Biochemist: The target is the Arabidopsis thaliana mitotic checkpoint protein BUB3.3: MSGDRLEFENPIEDAVSRLRFSPQSNNLLVASWDSYLRLYDVESSSLSLELNSQAALLDCCFENESTSFTSGSDGFIRRYDLNAGTVDTIGRHDDISTSIVYSYEKGEVISTGFDEKIKFWDTRQRESLVFSTDAGGAVGCVTVSGNNLVVCVDASMHIYDLRNLDEAFQSYASQVEVPIRCITSVPYSRGYAVGSVDGRVAVDFPNTSCSSEIKYSFRCHPKSRNGRLDGVCINAIEFSPCGSGTFVTGDNEGYVISWNAKSRRRLNELPRYSNSIASLAFDHTGELLAIASSHTYQDAKEKEEAPQVFIHRL

The starting nanobody, numbered sequentially along its chain, is: QVQLQESGGGLVQPGGSLRLSCAASGFTFSSFSMSWVRQAPGEGREWVSSISWSGGSTFYADSVKGRFTIARDNVKNTLYLLMDSLKSDDTAVYYCAKHKYGLPWSRFDYWGQGTQVTVSS

Here is the predicted structure of the unmutated complex.
């Protein structure tokens, strides 16, 4: 296991669903199925606050240094005042809310849920819910980049133009051809990297007008058969913000592997973690990688040892 | 206490249909995702289908897609599995299972006693 393990006064009692670094500091959000949103100051190695919500938290995001949001198993969208240490609700999905992201282009919170809706929230308005549209199925994961919102439904990417939400989404079939488990935007292009339930990564370029952007895919663990790592679910995929093309994958067998998307090479593999890798996050400089070693409930064979969060220095 | 009671199993010929029911009590049924899981003789348990707590999303194993339909009635606290175009491979004990959280992929914390489905000519 690589990196410094974070210490918690109240131990994390169930799965970690999402890690997020602040875009401006080394503050780390930790969302957990134990219903707590935790804010950790990585520089001081201390827990800054811990806020109880009354449902399993499935995703989180920062708006800014003082405000964050979560999505939860009860469908509520919660807003957190990180300075005052308070939480309130701004709205609800009609089923589980699975993902939440913040769009700086729109100044809005975007959430998805098993009611097969995408909901847009603007807390500057008297009524926070400002738009709702169909996702076209049960959303597995989400990313936002510039004016594009991508929601993954099974093996497809449903692409929305945030400037023209009245139009139907564009459907793009990913190269992995099996359910997409995680997605991230390629920071130097209009591409997306996806990880699949069967251990594949694809880099896809929907709507590219650039002929040099050539899609590709690969298996993270080649030649694994007869009880090897064949078909190991990729739970997390994240790019370094440095623009070098470095990204990391985390899987159900506890492997964190770094790759370069430009050269298409495997760079490094960290020592195996005891649980699945549930989430990965780079800090805004790319010098730190936060790693959640936690069960995900995606595979009945997963170990369910105590969830741990590590900071790996690059 | 949490109770899950399956019914509706039986003997059918290939190509036939059955409707399984699971009566739930002892918890707020409408707050939890539910699943059907089956176990054939000499086999391990196989997930069949899941449904989110409002019924907004449904999920199926590849082996049953297009033939089985999961549904729920949150007023009657009942989970259903409508099985069409049954095959001999569908012969199993079918269990109703409650997810610990509202998520259809989370760990099961309670199981029913099961109902036998036998498909033979």
């Amino acid at each position: 296991m690589s990196g410094d393990r974070l210490e918690f006064e109240n131990p994390i009692e169930d799965a970690v669903s999402r890690l997020r670094f602040s875009p401006q500091s080394n503050n780390l959000l930790v969302a957990s199925w134990d219903s707590y949103l935790r804010l950790y100051d990585v520089e001081s190695s201390s827990l800054s606050l811990e806020l109880n919500s009354q449902a399993a938290l499935l995703d989180c995001c920062f708006e800014n240094e003082s405000t964050s949001f979560t999505s939860g198993s009860d469908g509520f969208i919660r807003r957190y005042d990180l300075n005052a240490g308070t939480v309130d609700t701004i709205g609800r999905h009609d089923d589980i809310s699975t993902s939440i992201v913040y769009s700086y282009e729109k100044g809005e919170v975007i959430s998805t849920g098993f009611d097969e809706k995408i909901k847009f929230w603007d807390t500057r308005q008297r009524e926070s819910l400002v738009f709702s549209t169909d996702a076209g199925g049960a959303v597995g994961c989400v990313t936002v980049s510039g004016n594009n919102l991508v929601v993954c439904v099974d093996a497809s990417m449903h692409i929305y133009d945030l400037r023209n939400l009245d139009e139907a989404f564009q459907s793009y079939a990913s190269q992995v051809e099996v359910p997409i488990r995680c997605i991230t935007s390629v920071p130097y292009s209009r591409g997306y990297a996806v990880g699949s339930v069967d251990g594949r990564v694809a880099v896809d370029f929907p709507n590219t007008s650039c002929s040099s952007e050539i899609k590709y895919s690969f298996r993270c663990h080649p030649k694994s058969r007869n009880g090897r790592l064949d078909g190991v679910c990729i739970n997390a995929i994240e790019f370094s913000p440095c623009g070098s093309g470095t990204f990391v994958t985390g899987d159900n067998e506890g492997y964190v592997i770094s790759w370069n998307a430009k050269s298409r090479r495997r760079l490094n593999e960290l020592p195996r973690y005891s649980n699945s890798i549930a989430s990965l996050a780079f800090d805004h400089t790319g010098e730190l990688l936060a790693i959640a070693s936690s069960h995900t409930y995606q595979d009945a064979k997963e170990k369910e040892e105590a969830p741990q969060v590590f900071i790996h220095r690059l | 206490q949490v109770q899950l009671q399956e019914s509706g199993g039986g003997l059918v010929q290939p190509g036939g249909s059955l409707r399984l029911s699971c009566a739930a009590s002892g918890f707020t049924f409408s707050s939890f995702s539910m699943s059907w899981v089956r176990q054939a003789p000499g086999e391990g348990r196989e997930w069949v289908s899941s449904i989110s707590w409002s019924g907004g999303s449904t999920f199926y194993a590849d082996s049953v897609k297009g033939r089985f339909t999961i549904a729920r009635d949150n007023v009657k606290n009942t989970l259903y599995l409508l099985m069409d175009s049954l095959k001999s491979d569908d012969t199993a004990v079918y269990y109703c299972a409650k997810h610990k959280y509202g998520l259809p992929w989370s760990r099961f914390d309670y199981w029913g006693q099961g109902t036998q489905v036998t498909v033979s000519s």

All structures and binding outcomes here are computed predictions, not measurements.

Take Trp53Lys, Gly102Leu and Leu103Phe. Binder Trp53 touches target Ser73, Asp74 and Asp94 through Ile96, Gly102 grazes target Ile96, and Leu103 contacts target Trp33, Leu58 and Ile96. Would this candidate hold more firmly?

Structural biologist: No, far less firmly in the prediction, with no reliable placement on the target. Lost tryptophan packing or a crowded CDR3 could be responsible.

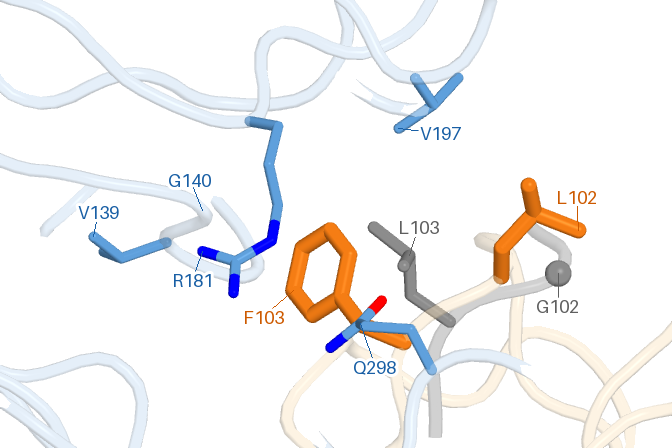
Leu103Phe and Gly102Leu (old side chains gray, new orange), with the old binder overlaid on the new pose near target Arg181 and Val197 (blue). Each close-up shows one of several predicted models, with close polar atoms joined by dashes; the text counts only contacts that most of the models share.

Biochemist: Does it attach better with Ser54Tyr, Ser57Phe, Tyr101Ile and Leu103Tyr? The serines hydrogen-bond to target Asp94, Asp95 and Phe114, and binder Tyr101 to target Asp14.

Structural biologist: No, it is predicted to attach less well. Binder Tyr103 takes over the Asp14 bond, but Ile101 has no lasting contact. The new CDR2 rings pack without the serines' hydrogen bonds, a plausible cost.

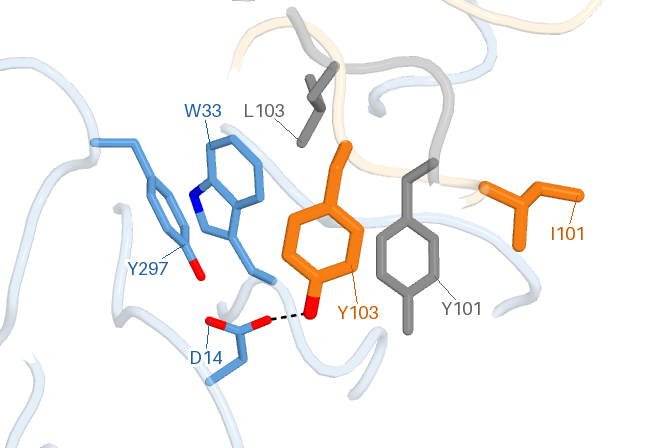
Leu103Tyr and Tyr101Ile near target Asp14, Trp33 and Tyr297, with the old binder overlaid on the new pose.

Biochemist: Where do Phe32Tyr, Ser33Ala, Leu103Ile and Ser106Ala land against the parent sequence? The first two positions hardly meet the target; the others touch its Trp33.

Structural biologist: Far above it in predicted binding, so this becomes the parent sequence. Binder Ile103 contacts target Trp33, Leu58 and Ser73, Ala106 stays against that tryptophan, and binder Tyr101 gains a bond to its backbone. Compact nonpolar groups may suit this surface, though no replacement is isolated.

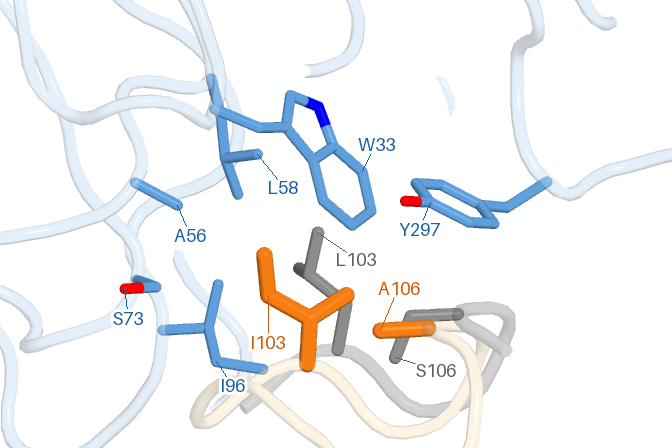
Leu103Ile and Ser106Ala near target Trp33, Leu58 and Ser73.

Biochemist: Would Gly102Glu with Ile103Tyr tighten the hold? The glycine just brushes target Ser73 and Ile96.

Structural biologist: No, the computed hold is far weaker, and no dependable pose emerges. Both candidates enlarging binder positions 102 and 103 together fare badly, suggesting limited room.

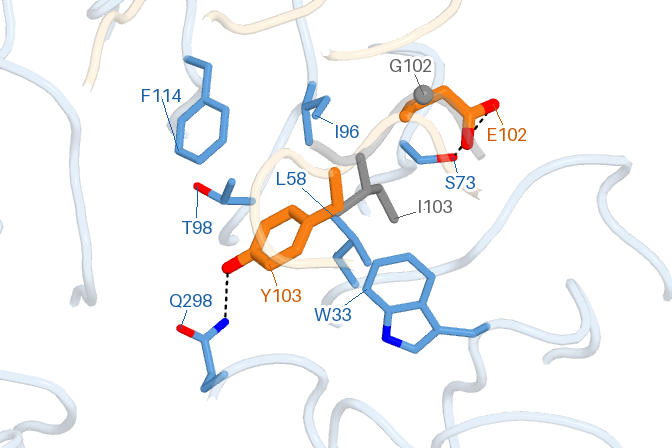
Ile103Tyr and Gly102Glu near target Trp33, Ser73 and Ile96.

Biochemist: Is attachment better after Ser31Asp and Ile103Met? The serine has no stable contact; the isoleucine meets target Trp33, Leu58 and Ser73.

Structural biologist: Yes, modelled attachment improves, and both carry forward. Binder Met103 reaches target Trp33, Ala56 and Ile96, while binder Ser57 switches its bonding from target Phe114 to Asp95. Methionine's flexibility may help, but binder Asp31 could contribute without touching.

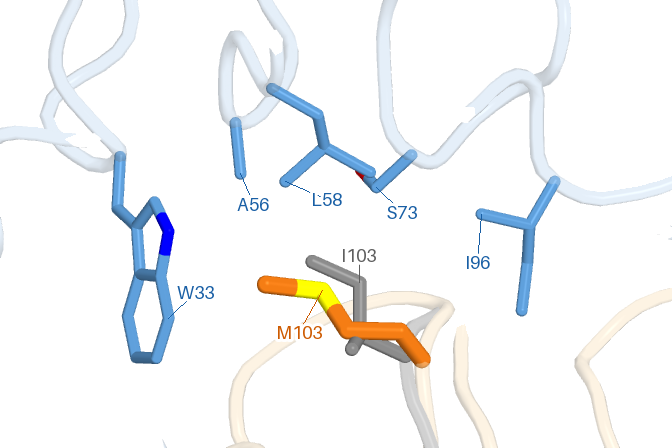
Ile103Met near target Trp33, Ala56 and Ile96.

Biochemist: How does a candidate with Asp31Ser, Phe59Trp and Met103Ile compare? It undoes both replacements and enlarges a ring lying against target Phe114.

Structural biologist: It is predicted to fall below the parent sequence. Binder Trp59 finds no additional partner, Ile103 regains target Leu58 and Ser73, and binder Ser57 loses its bonds to target Asp95. The reversions or the larger ring could be responsible.

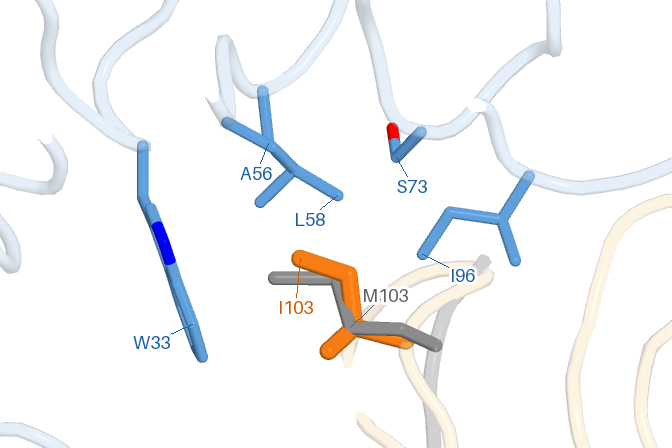
Met103Ile near target Trp33, Leu58 and Ser73.

Biochemist: Would Gly56Lys, Ser57Val, Lys65Arg and Met103Ile give a firmer grip? Binder Gly56 skims target Asp95, Ser57 bonds to it, and framework Lys65 has no regular partner.

Structural biologist: No, the expected grip is about the same, so the parent sequence stays. Binder Lys56 reaches target Asp115 and Val57 meets target Phe114, perhaps offsetting contacts lost by binder Phe59, Tyr101 and Trp105.

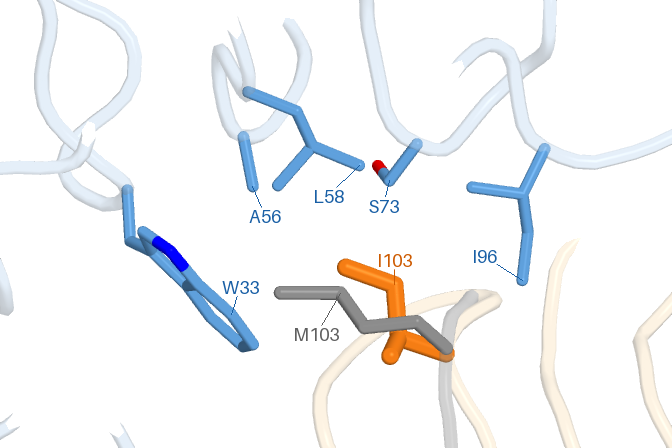
Met103Ile beside target Trp33, Leu58 and Ile96.

Biochemist: Do Met103Ile and Arg107Lys improve attachment? The methionine touches target Trp33, Ala56 and Ile96; the arginine forms a salt bridge with target Glu304.

Structural biologist: No, predicted attachment is weaker. Binder Lys107 keeps the bridge and touches target Tyr297. Elsewhere, links to target Arg92 and Asp95 are lost while others form, so the contacts offer no clear explanation.

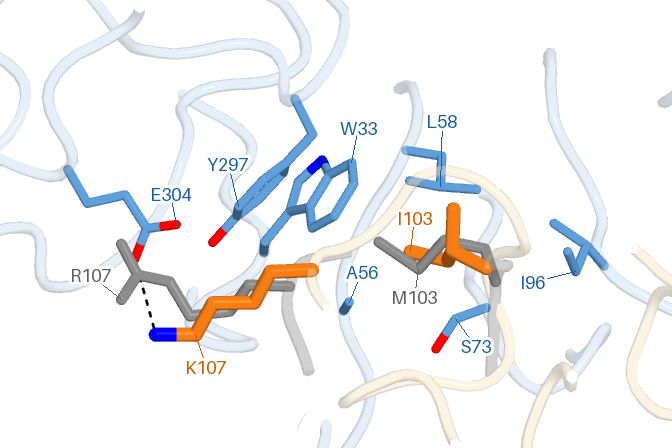
Met103Ile and Arg107Lys near target Trp33, Tyr297 and Glu304.

Biochemist: Where does Met103Ile land alongside Phe27Gly and Lys65Arg, two positions without lasting target contacts?

Structural biologist: Slightly above the parent sequence in the prediction, and all three are kept. Binder Ile103 touches target Trp33 and Ser73, and the backbones of binder Trp53 and Ser54 gain bonds to target Asp95. Binder Gly27 and Arg65 remain uninvolved, so any effect of theirs is presumably indirect.

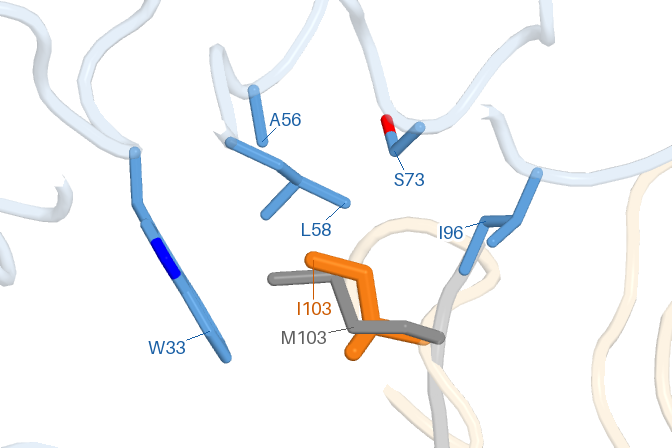
Met103Ile beside target Trp33 and Ser73.

Biochemist: Would Ser57Val alone hold more firmly? The serine rests against target Phe114 and hydrogen-bonds to its backbone.

Structural biologist: No, about as firmly in the model, and it is not kept. Valine still touches Phe114 without those bonds, suggesting that nonpolar packing can compensate.

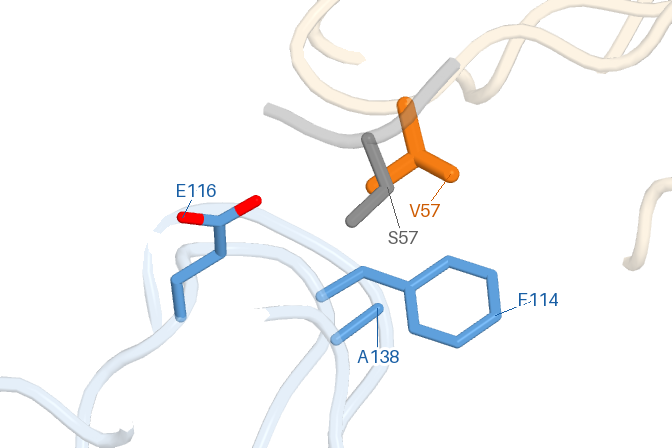
Ser57Val near target Phe114, Glu116 and Ala138.

Biochemist: Does it attach better with Gly56Lys, Ser57Ile and Arg107Lys? The old residues engage target Asp95, Phe114 and Glu304, respectively.

Structural biologist: No, computed attachment is about unchanged, and the parent sequence stands. Binder Lys56 contacts target Asp115 and Glu116, Ile57 contacts target Phe114, Glu116 and Ala138, and the salt bridge persists. Added packing may balance lost CDR2 hydrogen bonds.

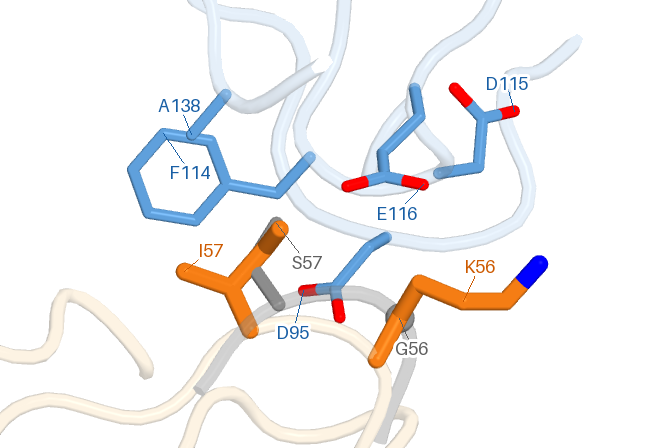
Ser57Ile and Gly56Lys near target Phe114, Asp115 and Glu116.

Biochemist: Where do Ser52Asn and Tyr101Asn land? The serine bonds to target Asp95 and touches Phe114; the tyrosine bonds to target Asp14 and Ser73 and lies against Trp33 and Ala56.

Structural biologist: Far below the parent sequence, by prediction. Binder Asn52 keeps target Asp95 but loses Phe114; binder Asn101 loses target Asp14 and Trp33. The missing ring is a likely cost, though either replacement could matter.

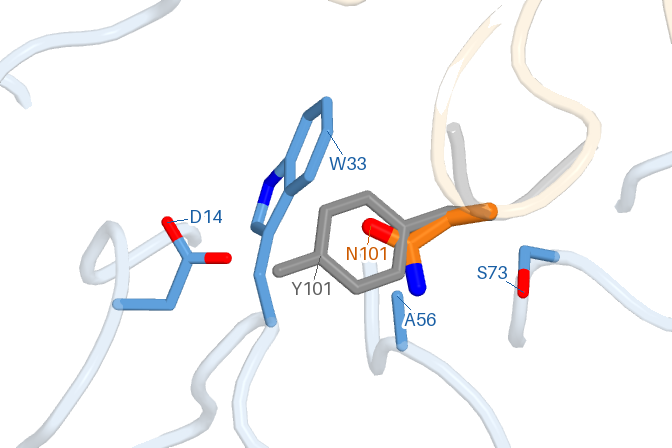
Tyr101Asn near target Asp14, Trp33 and Ala56.

Biochemist: Would a candidate with Ser57Ile and Arg107Lys hold more firmly? The serine bonds to the backbone of target Phe114, and the arginine pairs with target Glu304.

Structural biologist: No, less firmly in the model. Binder Ile57 touches target Phe114, Glu116 and Ala138 without the serine's hydrogen bonds, and binder Lys107 keeps the salt bridge. The same pair comes out on par when Gly56Lys is included, so that lysine appears helpful, probably because its positive charge suits target Asp115 and Glu116.

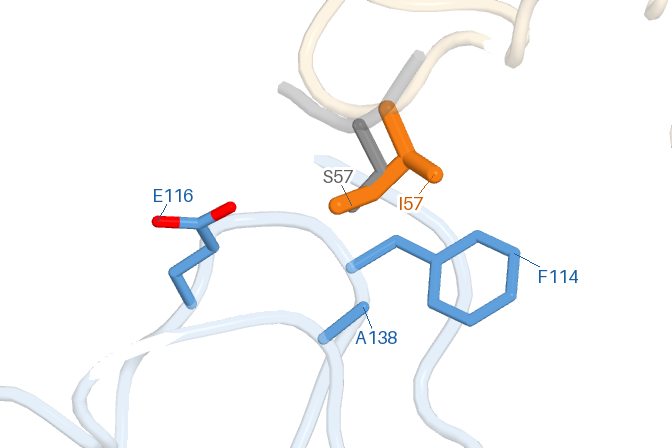
Ser57Ile near target Phe114, Glu116 and Ala138.

Biochemist: Is attachment better with Gly56Lys, Arg65Lys and Arg107Lys? Binder Gly56 bonds to target Asp95, Arg65 has no partner, and Arg107 meets target Tyr297 and Glu304.

Structural biologist: Yes, slightly better in the prediction, making this the parent sequence. Binder Lys56 reaches target Asp115 and Glu116, and binder Lys107 keeps the salt bridge. Gaining the acidic patch while retaining binder Ser57 may explain it.

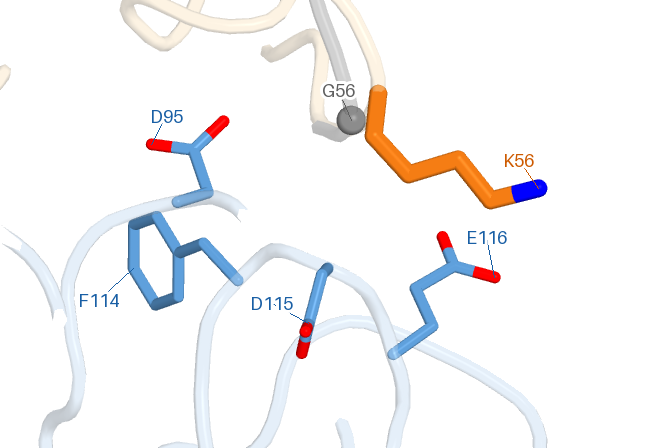
Gly56Lys near target Asp95, Asp115 and Glu116.

Biochemist: Where does Trp105Ile land? The tryptophan spans target Trp33, Ile96, Phe114, Tyr297 and Gln298.

Structural biologist: Far below the parent sequence in predicted binding. Isoleucine retains only target Trp33. As the sole replacement, it suggests that the broad indole ring is needed to bridge these residues.

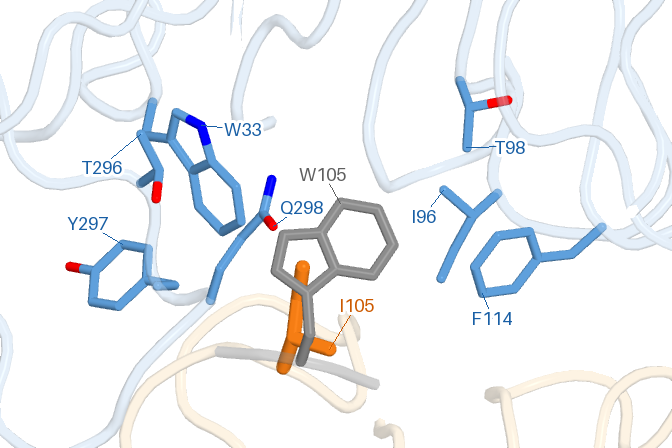
Trp105Ile near target Trp33, Phe114 and Tyr297.

Biochemist: Which candidate is best overall?

Structural biologist: The one carrying Phe27Gly, Ser31Asp, Phe32Tyr, Ser33Ala, Gly56Lys, Leu103Ile, Ser106Ala and Arg107Lys, predicted to bind far better than the start: QVQLQESGGGLVQPGGSLRLSCAASGGTFSDYAMSWVRQAPGEGREWVSSISWSGKSTFYADSVKGRFTIARDNVKNTLYLLMDSLKSDDTAVYYCAKHKYGIPWAKFDYWGQGTQVTVSS

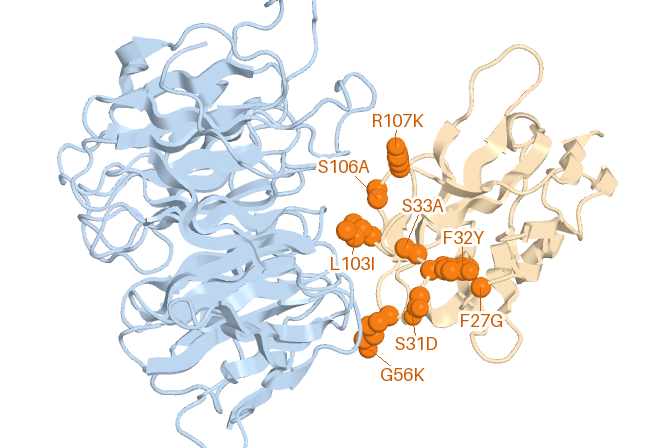
The final complex, with the target pale blue, the binder pale orange and changed side chains as orange spheres.

Biochemist: What does this target want from a binder?

Structural biologist: In CDR3, the predictions favor Trp105 across the target's aromatic surface, Tyr101 reaching target Asp14, isoleucine or methionine at 103, a small residue at 106, and a positive charge at 107 facing target Glu304. In CDR2, they favor Ser52, Trp53 and Ser54 around target Asp95, serine or valine at 57, and Lys56 beside target Asp115 and Glu116. They argue against shrinking binder Trp105 and, less certainly because those replacements come in groups, against removing the ring at 101 or adding bulk at 102 and 103.